Fitting a nanobody to RNA pyrophosphohydrolase

The nanobody studied here covers a patch of RNA pyrophosphohydrolase from a Rhodospirillaceae bacterium, made mostly of beta strands with loops and part of a helix alongside. The surface mixes hydrophobic side chains, charged groups and exposed backbone. All structures and changes in binding described here are computed, and none has been measured.

Target sequence: MVTDLYRSGVGIMLLNTERRILMGKRIGVESRAWQMPQGGIDECEDPQSAAVRELLEEVGTDKIEILGVSKSWLRYDLPGNMAATSWNGKYKGQRQKWFAMMFTGLDSDINLYTSEHPEFEEWAWMEPEKCLQEIIDFKKLLYRSVFKEFAKFLSS

Starting nanobody sequence: DVQLVESGGGLVQAGGSLRVSCAASGRTDSLLAMGWFRQAPGKEREFVAAIYLEIGNTYYADSVKGRFTISRDSAKNTVYLQMNSLKPEDTAVYYCAARDPQRLGITRESEYYNYWGQGTQVTVSS

Computed backbone of the complex, before any changes:
Amino acid sequence: MVTDLYRSGVGIMLLNTERRILMGKRIGVESRAWQMPQGGIDECEDPQSAAVRELLEEVGTDKIEILGVSKSWLRYDLPGNMAATSWNGKYKGQRQKWFAMMFTGLDSDINLYTSEHPEFEEWAWMEPEKCLQEIIDFKKLLYRSVFKEFAKFLSS
Amino acid sequence: DVQLVESGGGLVQAGGSLRVSCAASGRTDSLLAMGWFRQAPGKEREFVAAIYLEIGNTYYADSVKGRFTISRDSAKNTVYLQMNSLKPEDTAVYYCAARDPQRLGITRESEYYNYWGQGTQVTVSS
Repeated sequence: MVTDLYRSGVGIMLLNTERRILMGKRIGVESRAWQMPQGGIDECEDPQSAAVRELLEEVGTDKIEILGVSKSWLRYDLPGNMAATSWNGKYKGQRQKWFAMMFTGLDSDINLYTSEHPEFEEWAWMEPEKCLQEIIDFKKLLYRSVFKEFAKFLSS
Repeated sequence: DVQLVESGGGLVQAGGSLRVSCAASGRTDSLLAMGWFRQAPGKEREFVAAIYLEIGNTYYADSVKGRFTISRDSAKNTVYLQMNSLKPEDTAVYYCAARDPQRLGITRESEYYNYWGQGTQVTVSS
């Protein structure tokens, strides 16, 4: 089935005070498993509420301050074979509002196993260049756009 | 540079309300957040409230949640602190503070603020 639809979602660039970005290693993914937290927007849910909910579900903490939100929806396309098998082939890819957040907790507040369906098995603070090295190829342009959008938070 | 001028302080009876304001001038286009700290005699300066200017998100000290509201008027580069249900322990000099992205950090920590006003006195009598 051919589709022009994009699944609406959110992404989270969570920074610590050293300007490093939280990445999680997806459970059950053999290669290029590291990514920033992300998820879908539920029906009747605003993007900011979705971002905080996804962070709490995937990372186990809401000890954050929101620094900014992307001005536009940022998109990526799934490769054809993945598009056909993801979400019953309904979506060409995702469009996402991205949120830059400052972590206000301690590393010990991070708990990957608080939800019924954990997303990540490991986590790390990474420099932006390392994030680009670790992310799956079809999301690299998305990540460059996110880092360009939030550049003022990444420079010291 | 950025200049911050507080106004609206004064004397008020316990249970009363007061609004203080902070006008920002100068190179305000790069400011990330503005907030309020307070210092009572003999005590260390403590966080009260902050607002991120672009997105409007607000953060409060536990001791003032539900009683104080921070807000902004972006047309005037002015931030307000509405203080309700005032208690004698709210007596302090209230300082306006602001920061730009060069000081990336947590709004409740004063070290992350580059710009400070001279303060305005709030006195709550019993």

Residues are numbered sequentially along each chain, not by an antibody scheme. The target's strands contribute L15, N16, R19, I64 through V69, and M102; its loops add T17, T104 and S156, and the helix supplies K152 and F153. The binder's CDR1 touches F153, its CDR2 lies along E65 to G68, and its CDR3 spans R19, E65 and T104. Each design is made from and compared with the current lead, initially the starting nanobody.

What does N57F/G105R do to the binder? It is predicted to bind much more weakly. Binder N57 originally grazes target Q48 and I66, and G105 grazes T17, E65 and M102. The variant cannot be placed reliably, so crowding by the larger side chains is only a possible explanation.

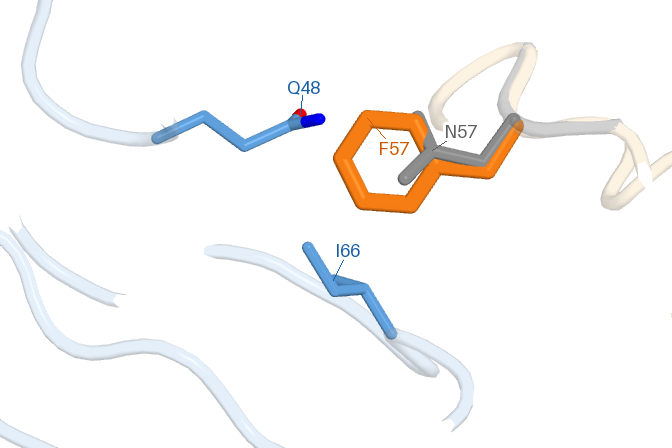
N57F is overlaid on the earlier pose, with the old side chain gray, the new one orange, and target Q48 and I66 blue. These views use one predicted model apiece and draw its polar contacts as dashes; the discussion ignores those that don't recur across predictions.

How does G105S/R108N fare? Predicted binding is weaker. Binder S105 only brushes target E65 and M102, while N108 loses the hydrogen bond that arginine makes to the target's T104 backbone, perhaps for lack of reach. Binder I55 also shifts from target L67 to V69.

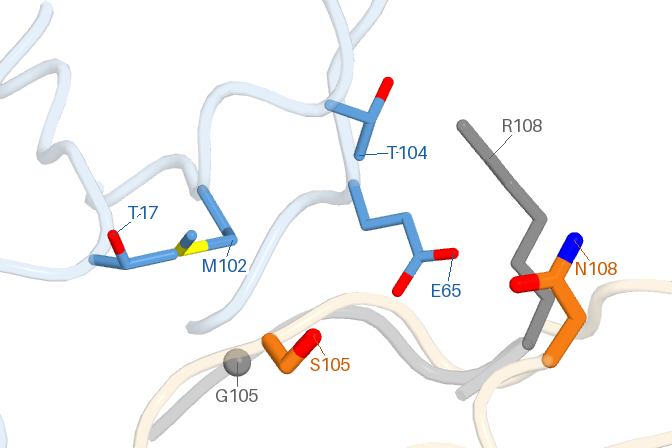
G105S and R108N are shown with target T17, E65, M102 and T104.

What follows from Y52R/L104H? The prediction is much weaker binding, with no dependable pose. In the current lead, Y52 hydrogen bonds to target E65 and rests against L67, while L104 lies against target R19, L67 and M102. More polar side chains may suit these partly hydrophobic sites poorly, even though arginine could pair with E65.

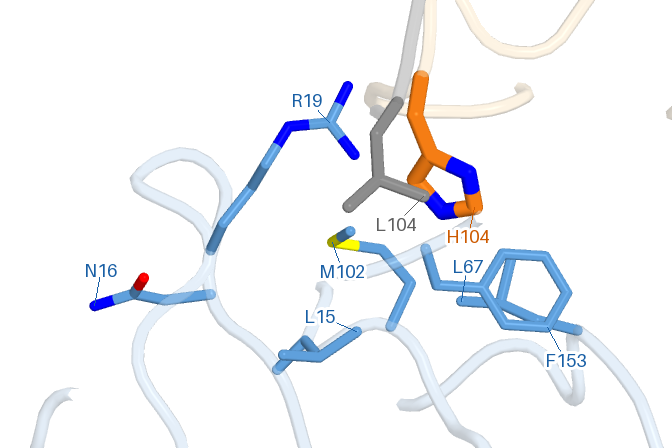
L104H is overlaid on the earlier pose near target L15, R19, L67, M102 and F153.

How does I55R/T107R compare? This design is expected to bind far more weakly. Binder I55 normally covers target I66 to G68, and T107 hydrogen bonds to target E65 through both backbone and side chain. Long, charged arginines probably fit these close contacts badly, though their positions remain uncertain.

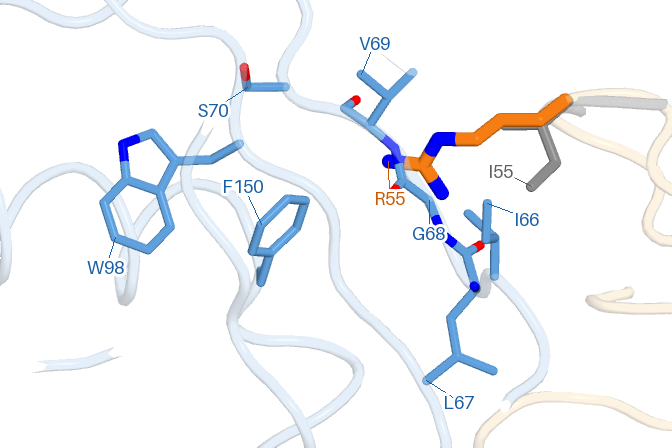
I55R is overlaid on the earlier pose beside target I66 to S70, W98 and F150.

What happens with N57W/L104Y? Modelled binding is much weaker, and no convincing complex emerges. Tryptophan replaces a light contact near target I66, and tyrosine replaces the leucine nestled against R19, L67 and M102. Either ring could be too bulky.

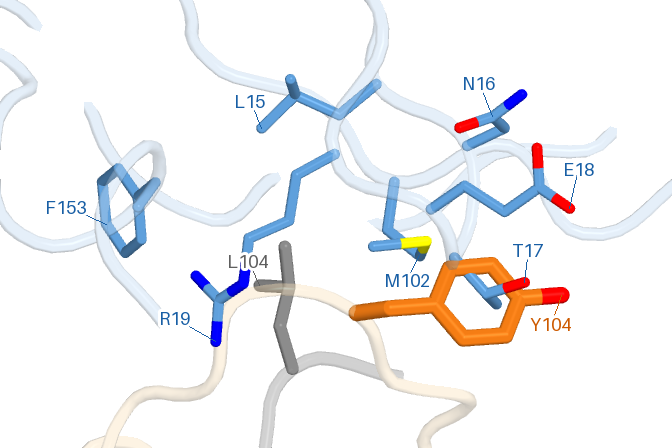
L104Y is overlaid on the earlier pose among target L15 to R19, M102 and F153.

What is the effect of I55N/Y59H? The nanobody is predicted to bind far more weakly, and its placement is unresolved. Asparagine puts a polar amide where I55 meets the target's hydrophobic I66 and L67. Histidine may also be too short to reproduce the hydrogen bond from binder Y59 to the I66 backbone.

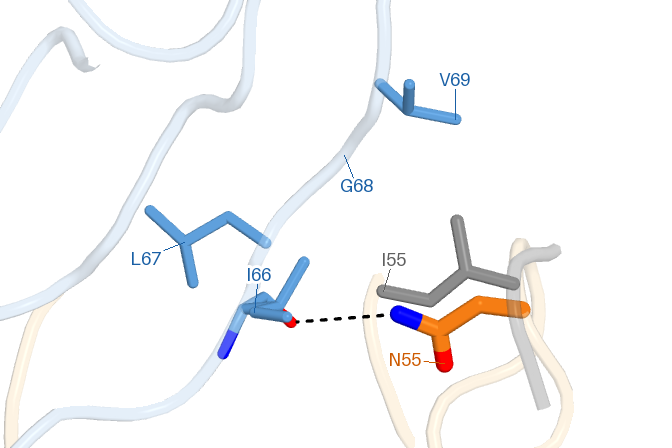
I55N is shown with target I66, L67, G68 and V69.

Where does I55V/N114Q leave the design? It is predicted to bind more tightly and becomes the current lead. The smaller V55 keeps contact with target I66 and G68 but lets go of L67, while binder L104 trades target L67 for L15. Binder position 114 has no lasting contact before or after. These shifts do not clearly explain the gain, and neither replacement can be credited alone.

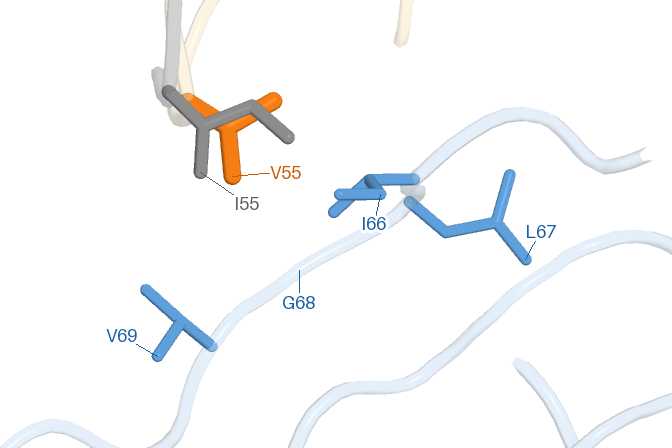
I55V is shown beside target I66 to V69.

What does Y52R/L104Y do to this new lead? Computed binding is much weaker, with no trustworthy pose. The replacements remove the binder tyrosine that spans target E65 and L67 and enlarge the residue against L15, R19 and M102. Either could spoil the fit.

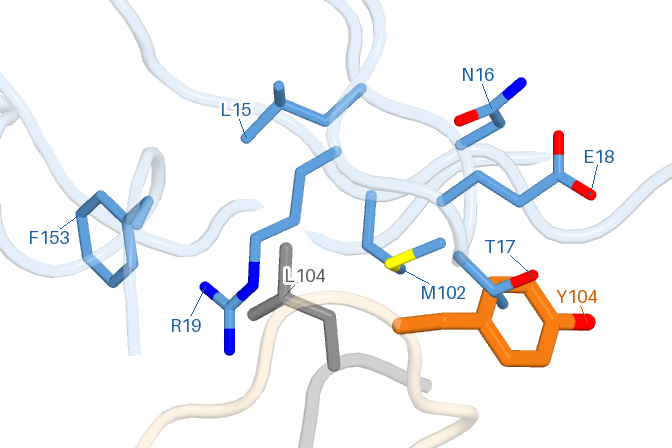
L104Y is superimposed on the earlier pose near target L15, R19, M102 and F153.

And Y59K/L104Y? It too is predicted to bind far more weakly and cannot be positioned with confidence. Lysine might attract target E65, but lacks the ring that binder Y59 lays against it. Every design containing L104Y has fared badly, which casts suspicion on that replacement without isolating it.

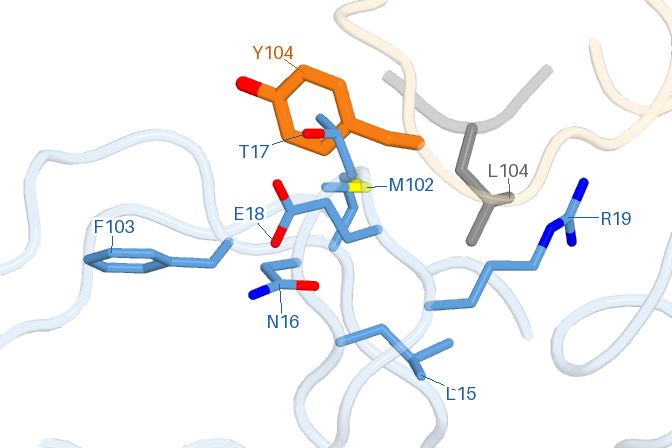
L104Y is overlaid on the earlier pose beside target L15 to R19, M102 and F103.

How does the binder respond to Y59N/L104A? Much weaker binding is predicted, again without a reliable structure. Both side chains shrink: asparagine may fall short of the target's I66 backbone, and alanine may leave a gap beside L15, R19 and M102.

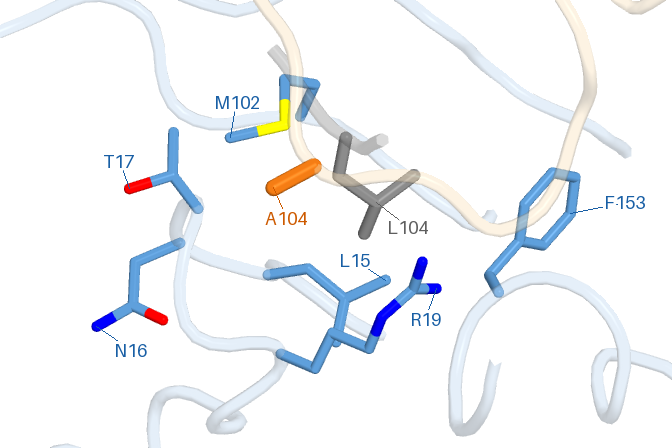
L104A is overlaid on the earlier pose near target L15, R19, M102 and F153.

What comes of Y52L/P101A? The design is expected to bind much more weakly. Binder L52 loses the hydrogen bond to target E65 and only skims I66 and L67. Binder A101 keeps the backbone bond to target R19 but loses proline's contact with K152, and T107 stops packing against E65. A salt bridge gained between binder E54 and target K152 apparently cannot compensate.

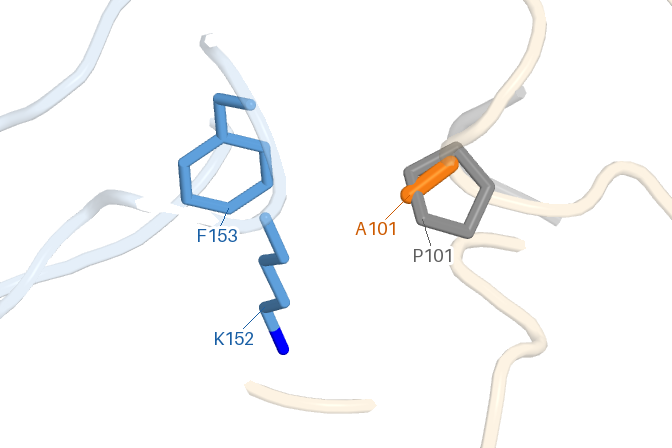
P101A is shown with target K152 and F153.

What about G105A/T107D? Predicted binding is far weaker, and the pose is uncertain. Aspartate replaces the binder threonine that hydrogen bonds to target E65, probably bringing like charges together. Alanine adds a methyl group near target T17 and M102, where the loop may need glycine's small size or flexibility.

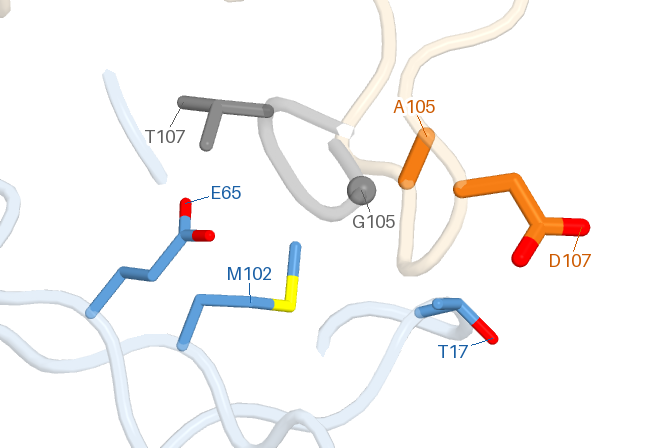
G105A and T107D are shown with target T17, E65 and M102.

How does Q102S/E111S turn out? It is predicted to bind more tightly, so both replacements join I55V/N114Q in the current lead. Binder S102 keeps glutamine's hydrogen bond to target R19, which comes from the backbone and needs no particular side chain. Binder position 111 has no steady contact in either form, so the contacts leave the gain unexplained.

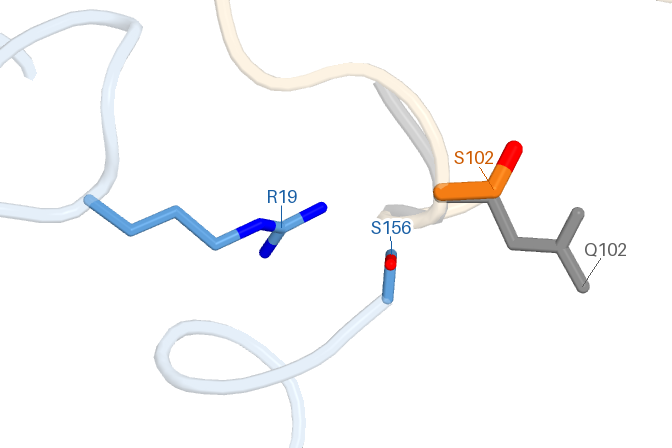
Q102S is shown with target R19 and S156.

What changes with Y52W/G105T? Modelled binding becomes much weaker. Binder W52 still hydrogen bonds to target E65 and touches L67, but no longer packs against E65, while T105 only grazes T17 and M102. Binder L104 and I106 gain contacts with L67 and E65 respectively, yet P101 leaves target K152 and S102 loses its bond to R19. The added bulk may displace CDR3.

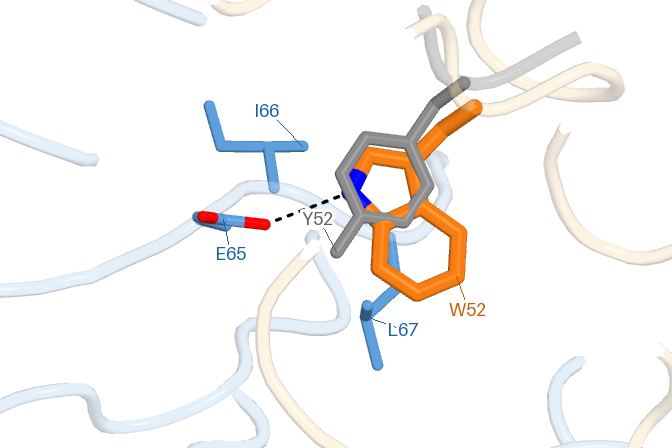
Y52W is shown with target E65, I66 and L67.

How does E54L/T107K perform? It is predicted to bind far more weakly, with no well-defined complex. Leucine cannot form binder E54's salt bridge to target K152, and lysine removes the threonine hydroxyl that bonds to E65. As with arginine at binder position 107, an opposite charge may be no substitute for a short, well-placed hydrogen bond donor.

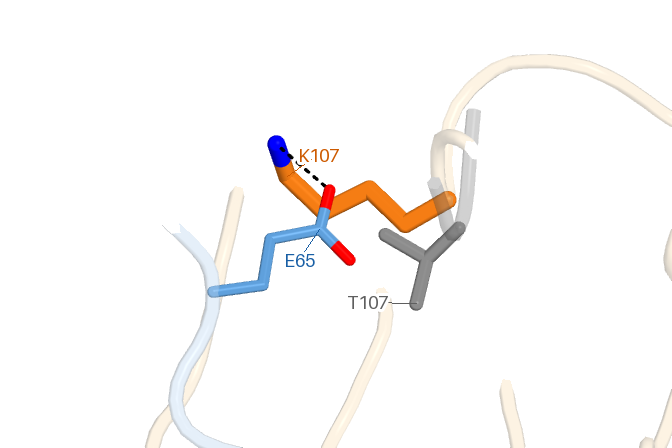
T107K is shown beside target E65.

What results from P101L/T107E? Computed binding is much weaker. Binder L101 keeps its contacts with target R19 and K152 and adds F153. Binder E107 retains the backbone bond to target E65, but trades the side-chain bond for a close, probably repulsive, negative charge. Elsewhere, binder L32, S102 and L104 lose their respective contacts with F153, R19 and L15.

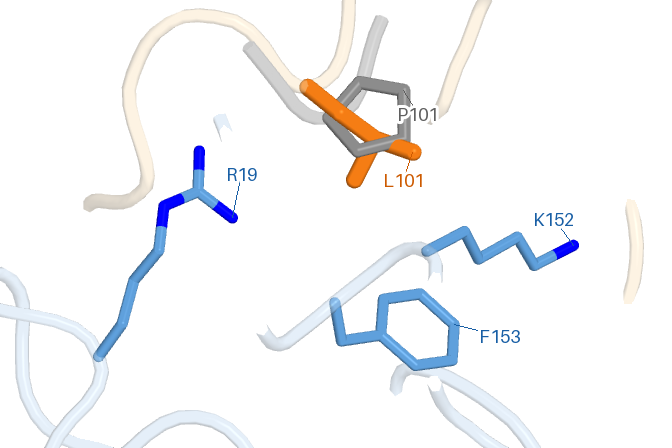
P101L is shown with target R19, K152 and F153.

What does N57S/I106S bring? The design is predicted to bind more tightly, and both replacements are kept. Binder S57 hydrogen bonds to the target's I66 backbone, where asparagine made only glancing contact. Binder S106 stays against target T104 and adds a hydrogen bond to E65. Meanwhile, binder L104 moves from target M102 to F153, and P101 leaves K152. Small hydroxyl groups plausibly suit these polar partners, though their separate contributions are unknown.

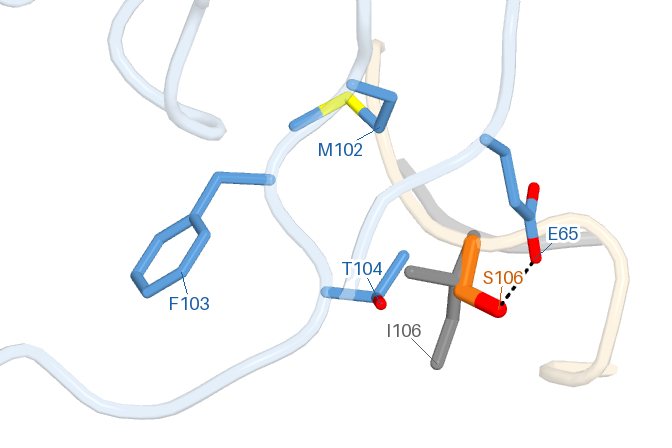
I106S is shown with target E65, M102, F103 and T104.

The best design overall carries I55V/N57S/Q102S/I106S/E111S/N114Q. It is predicted to bind much more tightly than the starting nanobody, and its interface is modelled with confidence.

Final sequence: DVQLVESGGGLVQAGGSLRVSCAASGRTDSLLAMGWFRQAPGKEREFVAAIYLEVGSTYYADSVKGRFTISRDSAKNTVYLQMNSLKPEDTAVYYCAARDPSRLGSTRESSYYQYWGQGTQVTVSS

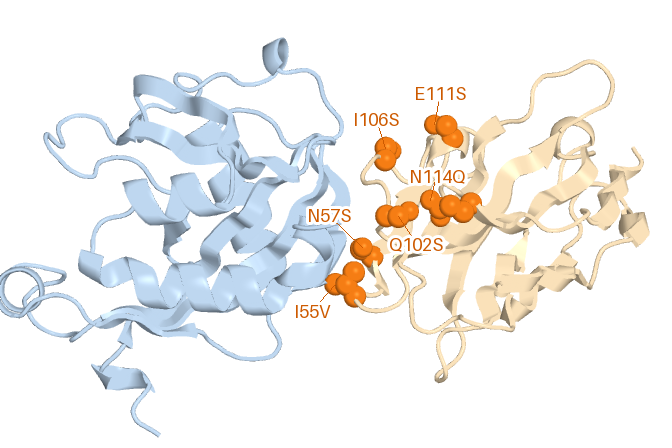
The final complex shows the target in pale blue and the binder in pale orange, with side chains that differ from the start as orange spheres.

The predictions favor a binder that surrounds target E65 with neutral hydrogen bond donors, namely Y52, S106 and T107, and reaches the target's I66 backbone with S57 and Y59. They also favor moderately sized hydrophobic side chains: valine at binder position 55 against target I66 to G68, and leucine at 104 against L15, R19 and F153, with binder L32 also touching F153. Binder P101 and S102 hold target R19 through their backbones, and glycine remains the preferred residue at 105.

Because replacements come in pairs, the warnings about individual positions are inferences. The predictions disfavor either charge at binder position 107, polar residues at 55, aromatic rings at 57, and replacing Y52, Y59, P101, L104 or G105. On this surface, they favor compact side chains and well-placed hydroxyl groups over added bulk or charge.